Q: The target is a HigA family addiction module antitoxin from Enterococcus: MANKNGYDIEMSYVVAPGETLKEVAEELGLSHKDLAERLGITPKTISKIVNGTAPITPETALKLERVLGISSNFWNQLELNYRENLTEARVLQGTYSK

The starting antibody Fv is: VH: QVQLQESGPGLVKPSETLSLTCTVSGFSIGSYSWHWVRQAPGKGLEWLGVITIAGDTTYNTPFTSRLTISVDTSKNQFSLKLSSVTAADTAVYYCARSDSGIIDHWGQGTLVTVSS VL: EIVLTQSPDFQSVTPKEKVTITCRASQSVDSYLHWYQQKPDQSPKLLIKHANELESGIPSRFSGSGSGTDFTLTINSLEAEDAATYYCQQHWDYPLTFGQGTKLEIK

Co-folded model of the target and the binder:
């Protein structure tokens, strides 16, 4: 019947991958403008990723690996986990019942 | 001191390929993004495209089928090829550098005339 | 594509006067709006970056303001050497676009 959530998702801790990107950029001393330039994407796209309205695509993940030295697999997995966490939170709250 | 210098033929025949080279001095070309911008006589500035620090290219919509921007790091140069030119492609062509998305250095420009 | 519309297209001005040039974007460009000066037979030169940041070596009589869709370049106490065409340019989204230009002449 109702499952015990084995994915006890801390809804207060559901963090968009863009938050992680923002933190990494800050650690490396890269502004969002610098990051956009180095990734070859627009400030509009960076803004959307950081505020959570656009995903880190596999193409962007490859660019992040080249620019930041952090594996594209990390970014892809981070995006996948985020989407799974959001979907499961909706299901557990019954918002997806129809 | 960063300097950009355009070079190439000043006269090109219709239907042929316009080819320009920008020679960069004072910096390694691999550390920045590089643009081509043109200005028809008496007209405004028109952005043609960019090759980014990551090596990706983006072209302005009217030029996507005719324009190629490439870089030669060994010569510290980048180039423009614009195929199938017409009189409408007559302009002063500028190469330019950008840093963090801001075009901060421009070449002196070179006039290319398309005429038979 | 983001269209930048400058106003006025042309202005004849007296030295020492204040000049205001506007740039309106067809959609928000946040603060990713830059200003260039182009004197006759010369390459463009960067004046203002990110709407209001004065580029190094540019006289303090130049200033910029605005965000979103409405931007202003101001020249306080115009000098004869400021006769030029001024362009706004956005780099919020591709393709990069320029305004049509504003030509200033000295009376």
């Amino acid at each position: 019947m109702a499952n015990k959530n084995g994915y006890d998702i801390e809804m207060s801790y559901v963090v968009a991958p863009g938050e992680t990107l923002k933190e990494v950029a800050e650690e490396l001393g890269l502004s969002h403008k610098d990051l956009a330039e180095r990734l070859g994407i627009t400030p509009k796209t960076i803004s959307k990723i950081v505020n959570g309205t656009a995903p880190i695509t596999p193409e962007t993940a490859l660019k992040l690996e080249r620019v930041l030295g952090i594996s594209s697999n990390f970014w892809n997995q981070l995006e996948l986990n985020y989407r799974e966490n959001l979907t499961e939170a909706r299901v557990l709250q019954g918002t997806y019942s129809k | 001191q960063v300097q950009l210098q355009e070079s190439g033929p000043g006269l090109v025949k219709p239907s042929e390929t316009l080819s320009l080279t920008c020679t960069v001095s004072g910096f390694s070309i691999g550390s920045y993004s590089w643009h081509w911008v043109r200005q028809a006589p008496g007209k405004g500035l028109e952005w043609l495209g960019v090759i980014t620090i990551a090596g990706d290219t983006t072209y302005n919509t009217p030029f996507t089928s005719r324009l190629t921007i490439s870089v030669d790091t060994s010569k510290n140069q980048f180039s423009l090829k614009l195929s199938s030119v017409t009189a409408a492609d007559t302009a002063v062509y500028y190469c330019a550098r950008s840093d963090s998305g801001i075009i901060d250095h421009w070449g002196q420009g070179t006039l290319v005339t398309v005429s038979s | 594509e983001i269209v930048l519309t400058q106003s006025p297209d042309f202005q004849s001005v007296t030295p020492k006067e204040k000049v205001t040039i506007t740039c309106r974007a067809s959609q928000s460009v946040d603060s990713y709006l830059h200003w260039y000066q182009q004197k006759p037979d010369q390459s463009p030169k960067l004046l203002i970056k990110h709407a209001n940041e004065l580029e190094s070596g540019i006289p303090s009589r130049f200033s910029g303001s605005g965000s979103g869709t409405d931007f202003t370049l101001t020249i306080n106490s115009l000098e004869a050497e400021d006769a030029a065409t001024y362009y706004c340019q956005q780099h919020w989204d591709y393709p990069l676009t320029f305004g049509q230009g504003t030509k200033l002449e000295i009376k």

A: All structures and binding outcomes here are predictions from modelled complexes, not measurements.

Q: Numbering each chain sequentially, what does light-chain E55Q do?

A: Computed binding stays about level, so the starting design remains the reference. Neither glutamate nor glutamine makes a steady contact with the target from this CDR-L2 position.

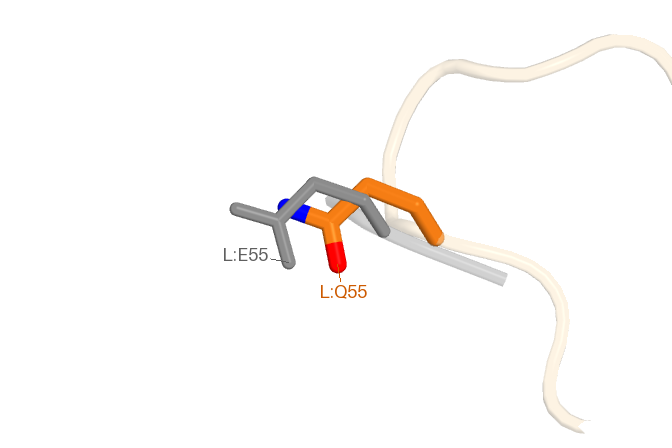
Light-chain E55Q, with the old side chain gray and the new one orange; target residues, blue in close-ups, are too distant to appear. These views use one predicted model apiece and draw its polar contacts as dashes; the text follows the consensus of the predictions, so the two can differ.

Q: What about light-chain H91M?

A: It is predicted to improve binding, and this mutant becomes the reference. In CDR-L3, His91 rests against target Pro43, whereas methionine only grazes target Glu37 and Pro43. Heavy-chain Ser33 also loses its backbone hydrogen bond to target Glu37, so the contacts do not explain the gain.

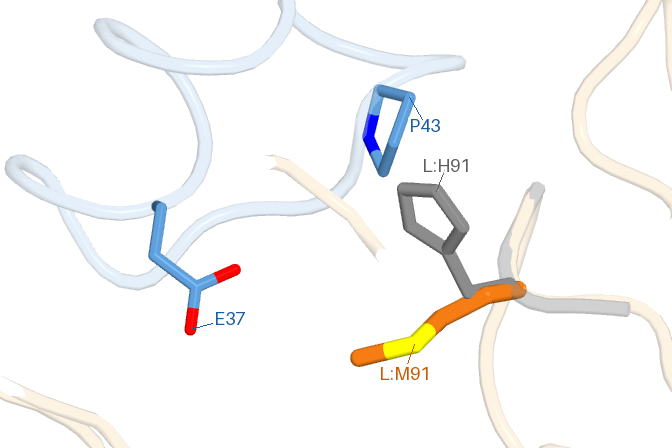
Light-chain H91M with target Glu37 and Pro43.

Q: And heavy-chain S28P?

A: The modelled interaction is essentially unchanged, and the reference stands. This CDR-H1 position has no steady target contact as either serine or proline.

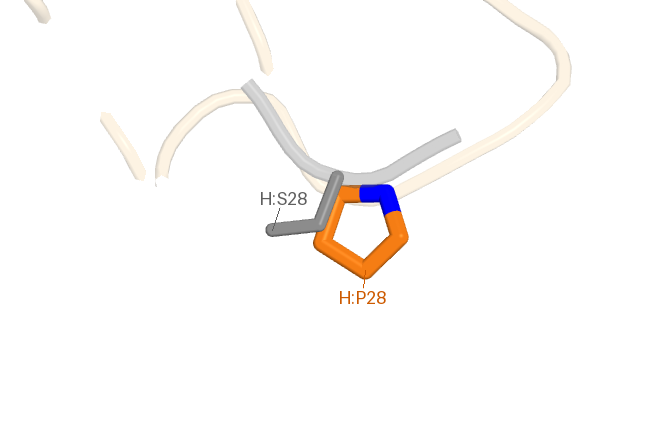
Heavy-chain S28P, with no target residue near enough to draw.

Q: How does heavy-chain S33H + D56A fare with light-chain H50Y?

A: The mutant is expected to be a far weaker binder and is dropped. In the reference, heavy-chain Ser33 hydrogen-bonds to target Glu37, heavy-chain Asp56 forms a salt bridge with target Lys63, and light-chain His50 lies against target Lys33. The mutant cannot be placed reliably on the target, and no single mutation can be blamed.

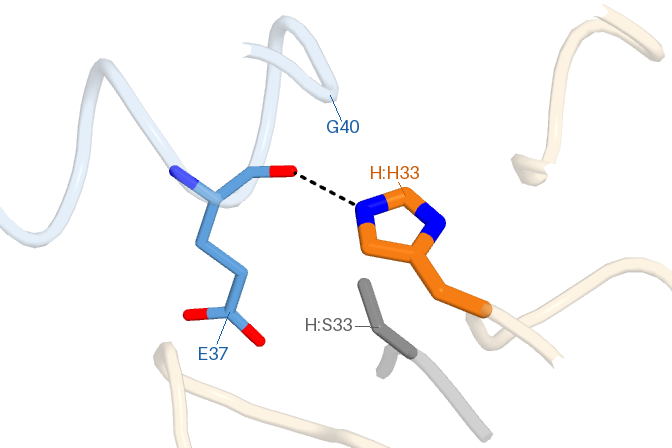
Heavy-chain S33H with target Glu37 and Gly40.

Q: What does heavy-chain S33Y do alone?

A: Computed binding goes down sharply, so serine stays. Its small hydroxyl side chain reaches from CDR-H1 to Glu37 on a target helix, while the tyrosine mutant has no dependable binding arrangement. Tyrosine also carries a hydroxyl, which suggests that the trouble is size: the ring probably cannot fit where serine makes its bond.

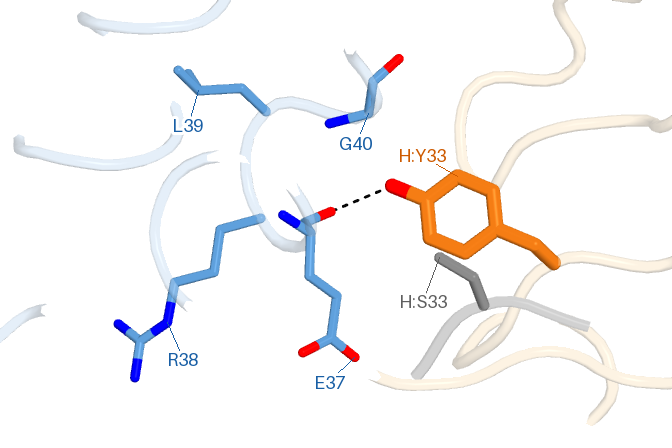
Heavy-chain S33Y with target Glu37, Arg38, Leu39 and Gly40.

Q: What about heavy-chain D56S + S98F with light-chain Y94F?

A: Together they are predicted to impair binding greatly and are not kept. They remove the heavy-chain Asp56 charge that pairs with target Lys63 and the heavy-chain Ser98 hydroxyl that bonds to target Glu37. Light-chain Tyr94, which leans on target Thr42, loses its hydroxyl too. The new contacts are uncertain, and the effects cannot be separated.

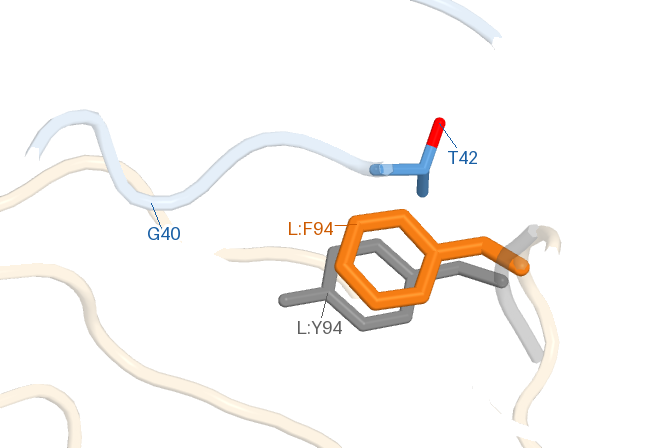
Light-chain Y94F with target Gly40 and Thr42.

Q: And heavy-chain S98P with light-chain W92P + Y94R?

A: This mutant is far inferior by the score, and the reference holds. Light-chain Trp92 normally covers target Pro43, Lys44 and Ser47, with a backbone-to-backbone hydrogen bond to that lysine. Proline has neither a broad ring nor a backbone NH. However, the side chains meeting target Glu37 and Thr42 change as well, and no trustworthy complex emerges to show which matters most.

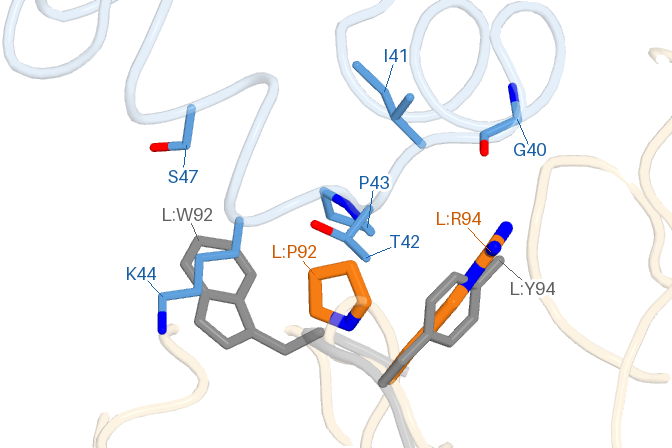
Light-chain W92P + Y94R laid onto the reference pose, with target Thr42, Pro43, Lys44 and Ser47.

Q: What happens with light-chain Y32E?

A: The modelled interaction gets weaker, so tyrosine is retained. In CDR-L1 it lies against target Lys33 and Pro43, while glutamate keeps only the lysine contact. An opposite charge near the lysine apparently does not make up for losing an aromatic ring against the proline.

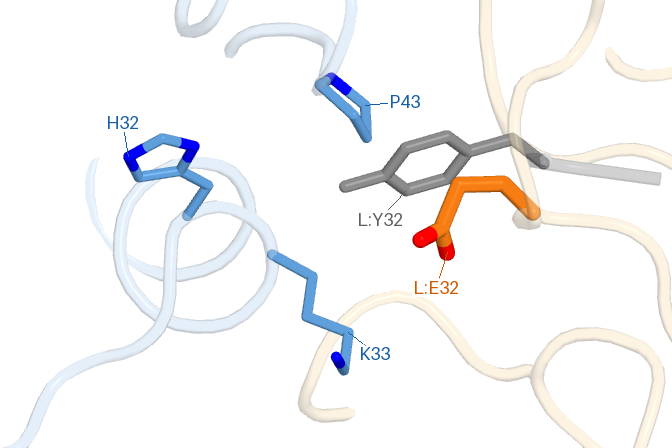
Light-chain Y32E with target His32, Lys33 and Pro43.

Q: How about heavy-chain S31G with light-chain N52S + L96N?

A: Computed binding goes up, and all three mutations enter the reference. They sit in CDR-H1, CDR-L2 and CDR-L3 respectively, and none steadily touches the target before or after. The contacts offer no explanation, and the credit belongs to the set.

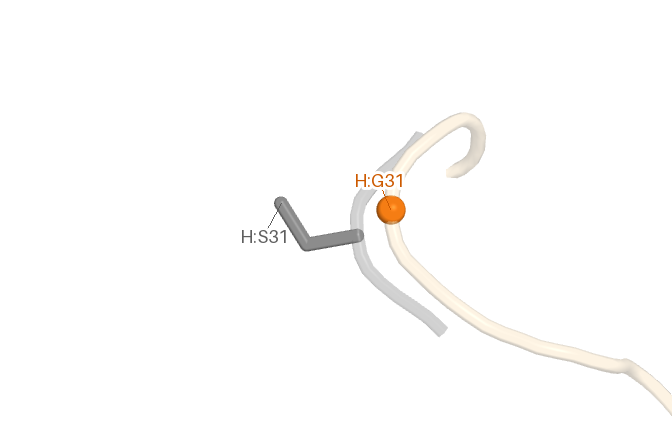
Heavy-chain S31G, with no target residue near enough to draw.

Q: What does heavy-chain I53N + A54Q + S98D do?

A: The mutant is expected to be a weaker binder and is set aside. In CDR-H2, Asn53 trades isoleucine's packing against target Arg38 for a hydrogen bond to the target Glu37 backbone. Gln54 bonds to the target Arg38 backbone and rests on target Leu39, where alanine makes only glancing contacts.

In CDR-H3, Asp98 loses serine's bond to target Glu37. Heavy-chain Ser33 and Gly101 lose theirs too, while heavy-chain Ser100 switches from target Asp34 to Glu37. A negative charge near that glutamate may upset the network, though no mutant isolates this.

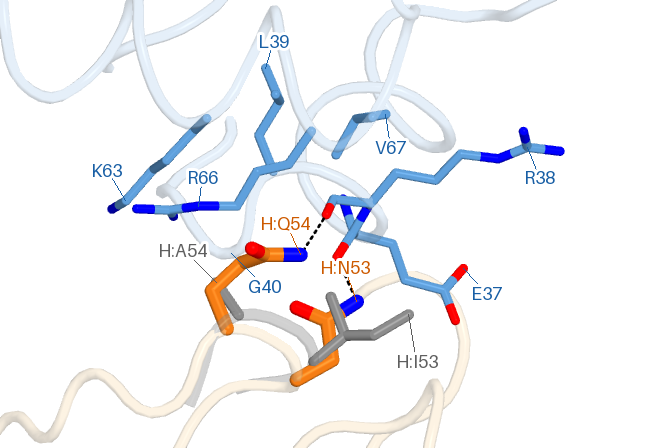
Heavy-chain I53N + A54Q with target residues including Glu37, Arg38 and Leu39.

Q: And light-chain D93K?

A: It is predicted to impair binding severely, so aspartate stays. Asp93 in CDR-L3 sits against target Lys44 and forms a salt bridge with it. Lysine would replace that attraction with repulsion, a plausible reason why the mutant finds no reliable placement.

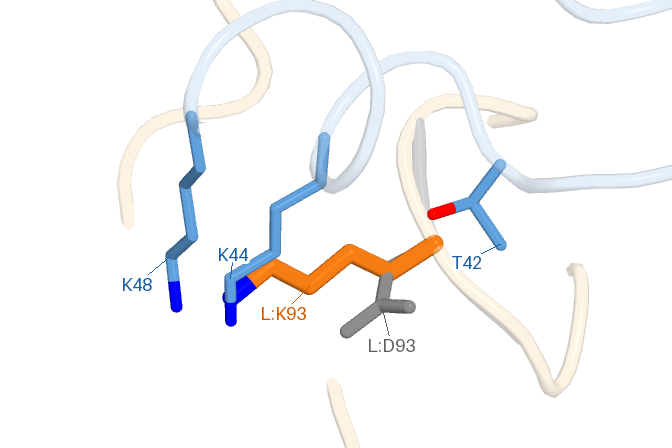
Light-chain D93K laid onto the reference pose, with target Thr42, Lys44 and Lys48.

Q: What about heavy-chain D99R with light-chain D93Q + Y94A?

A: Computed binding goes down steeply, and the reference is unchanged. Heavy-chain Asp99 only brushes target Glu37, but the light-chain mutations remove the charge facing target Lys44 and the ring against target Thr42. Any of the three could contribute, and the mutant's geometry is too uncertain to interpret.

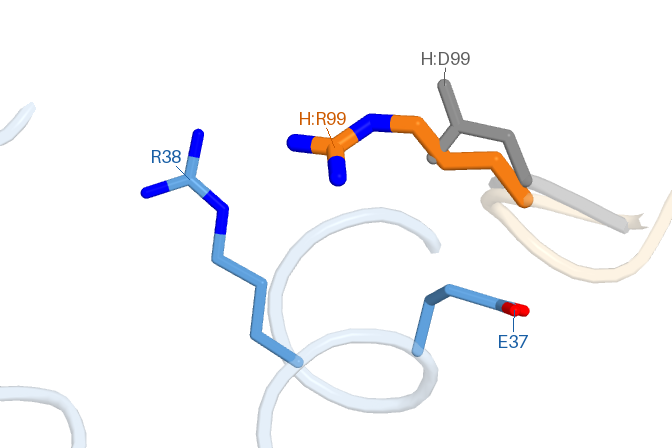
Heavy-chain D99R laid onto the reference pose, with target Glu37 and Arg38.

Q: How does heavy-chain G101M fare?

A: This mutant is expected to be a stronger binder and becomes the reference. Gly101 in CDR-H3 offers just a backbone hydrogen bond to target Glu37. Methionine keeps it and settles against target Ala36, Glu37 and Pro43. Its flexible, nonpolar side chain probably fills space that glycine leaves empty.

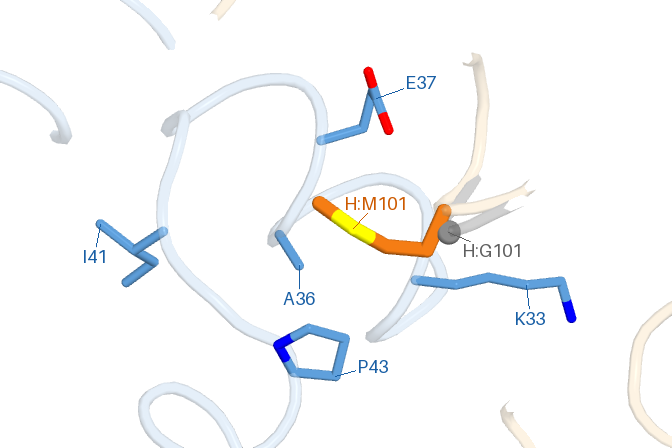
Heavy-chain G101M with target Lys33, Ala36, Glu37, Ile41 and Pro43.

Q: And heavy-chain T52A?

A: It is about equal by the score and is not adopted. Threonine in CDR-H2 rests on Gly40 in a target loop, which alanine hardly reaches. That contact seems to contribute little.

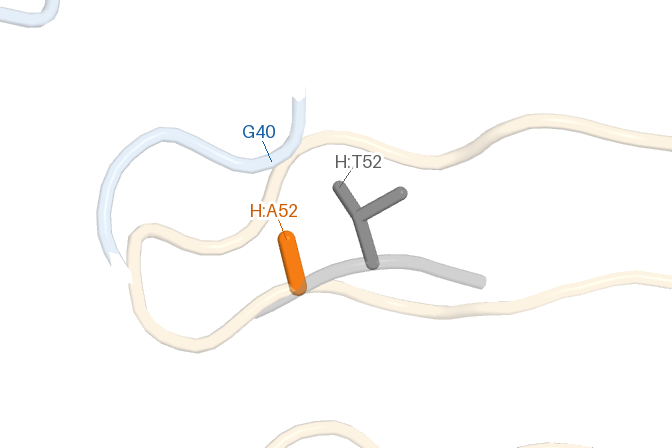
Heavy-chain T52A with target Gly40.

Q: What comes of heavy-chain S33R + S100H with light-chain Y94I?

A: The modelled interaction gets much weaker, and the mutant is dropped. Heavy-chain Arg33 presses against target Glu37 without serine's hydrogen bond. Heavy-chain His100 keeps the bond to target Asp34 but loses the packing against target Lys33, while light-chain Ile94 still meets target Thr42.

Elsewhere, light-chain Gln27 gains a hydrogen bond to target Lys44, but heavy-chain Thr52, Ile53 and Asp56 lose target Gly40, Arg38 and Lys63 respectively. Bulk at heavy-chain position 33 would fit the histidine and tyrosine results, although it is not isolated here.

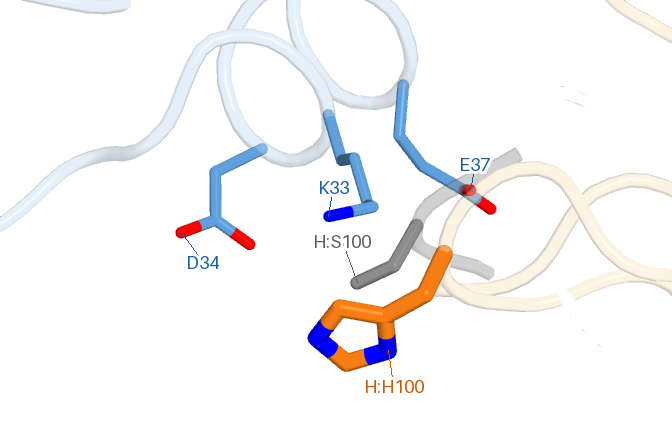
Heavy-chain S100H with target Lys33, Asp34 and Glu37.

Q: What about heavy-chain A54Y?

A: Computed binding hardly moves, so alanine stays. It skims target Leu39 and Lys63, whereas tyrosine lies against target Arg66. Heavy-chain Asp56 shifts its salt bridge from target Lys63 to Arg66, and heavy-chain Thr52 and Ile53 lose their packing. The gains and losses may cancel.

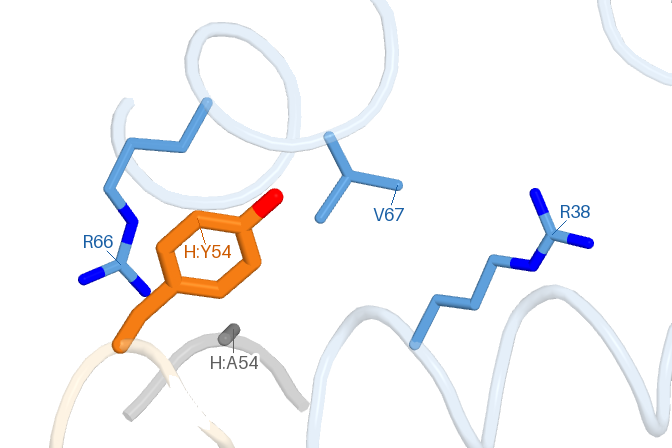
Heavy-chain A54Y, with the reference binder laid onto the new pose, beside target Arg38, Arg66 and Val67.

Q: What does heavy-chain S28P do in the current reference?

A: Predicted binding is again about the same, and the mutation is not kept. Neither residue engages the target steadily.

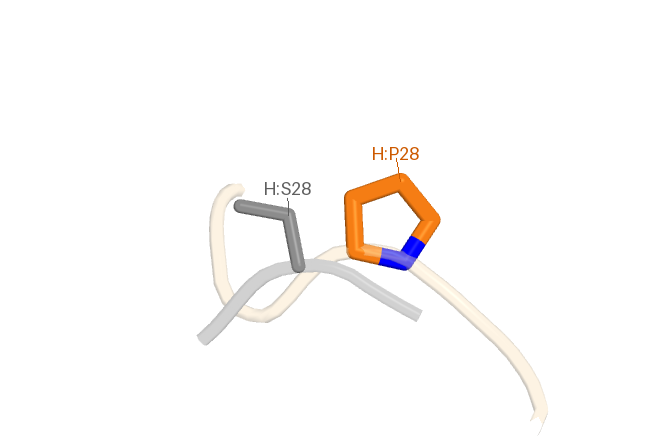
Heavy-chain S28P, with the target too distant to draw.

Q: And heavy-chain D99E?

A: The modelled interaction is comparable, so the reference stands. Both acidic side chains only brush target Glu37, and the extra length adds no contact.

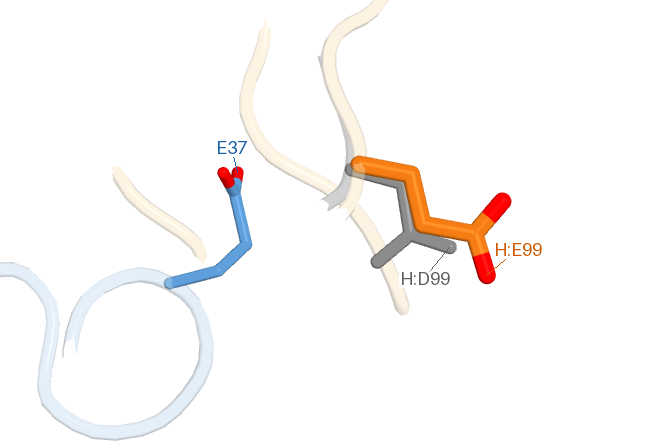
Heavy-chain D99E with target Glu37.

Q: Which design is best overall?

A: It carries heavy-chain S31G + G101M and light-chain N52S + H91M + L96N. It is expected to be a far stronger binder than the start, with a confidently modelled interface: VH: QVQLQESGPGLVKPSETLSLTCTVSGFSIGGYSWHWVRQAPGKGLEWLGVITIAGDTTYNTPFTSRLTISVDTSKNQFSLKLSSVTAADTAVYYCARSDSMIIDHWGQGTLVTVSS VL: EIVLTQSPDFQSVTPKEKVTITCRASQSVDSYLHWYQQKPDQSPKLLIKHASELESGIPSRFSGSGSGTDFTLTINSLEAEDAATYYCQQMWDYPNTFGQGTKLEIK

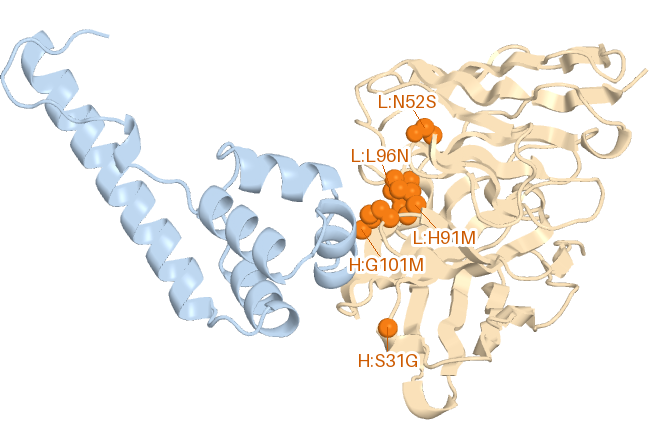
The final complex, with the target pale blue, the binder pale orange and side chains that differ from the start as orange spheres.

Q: What does this target want from a binder?

A: The predictions favor hydrogen bonds to target Glu37 from small, neutral heavy-chain Ser33 and Ser98 and from the backbone of heavy-chain Met101, whose side chain adds nonpolar packing. Alongside them, heavy-chain Ser100 bonds to target Asp34, and heavy-chain Asp56 pairs with target Lys63, though neither is tested alone.

They also favor aromatic light-chain Tyr32, Trp92 and Tyr94 around target Thr42, Pro43 and Lys44, with the clearest evidence for Tyr32. Light-chain position 93 does best with an acid facing target Lys44, and methionine is preferred to histidine at light-chain position 91.

They disfavor bulk at heavy-chain position 33, a positive charge at light-chain position 93 and glutamate in place of light-chain Tyr32. Replacing heavy-chain Ser98 or light-chain Trp92 or Tyr94 also looks risky, though that rests only on combined mutations.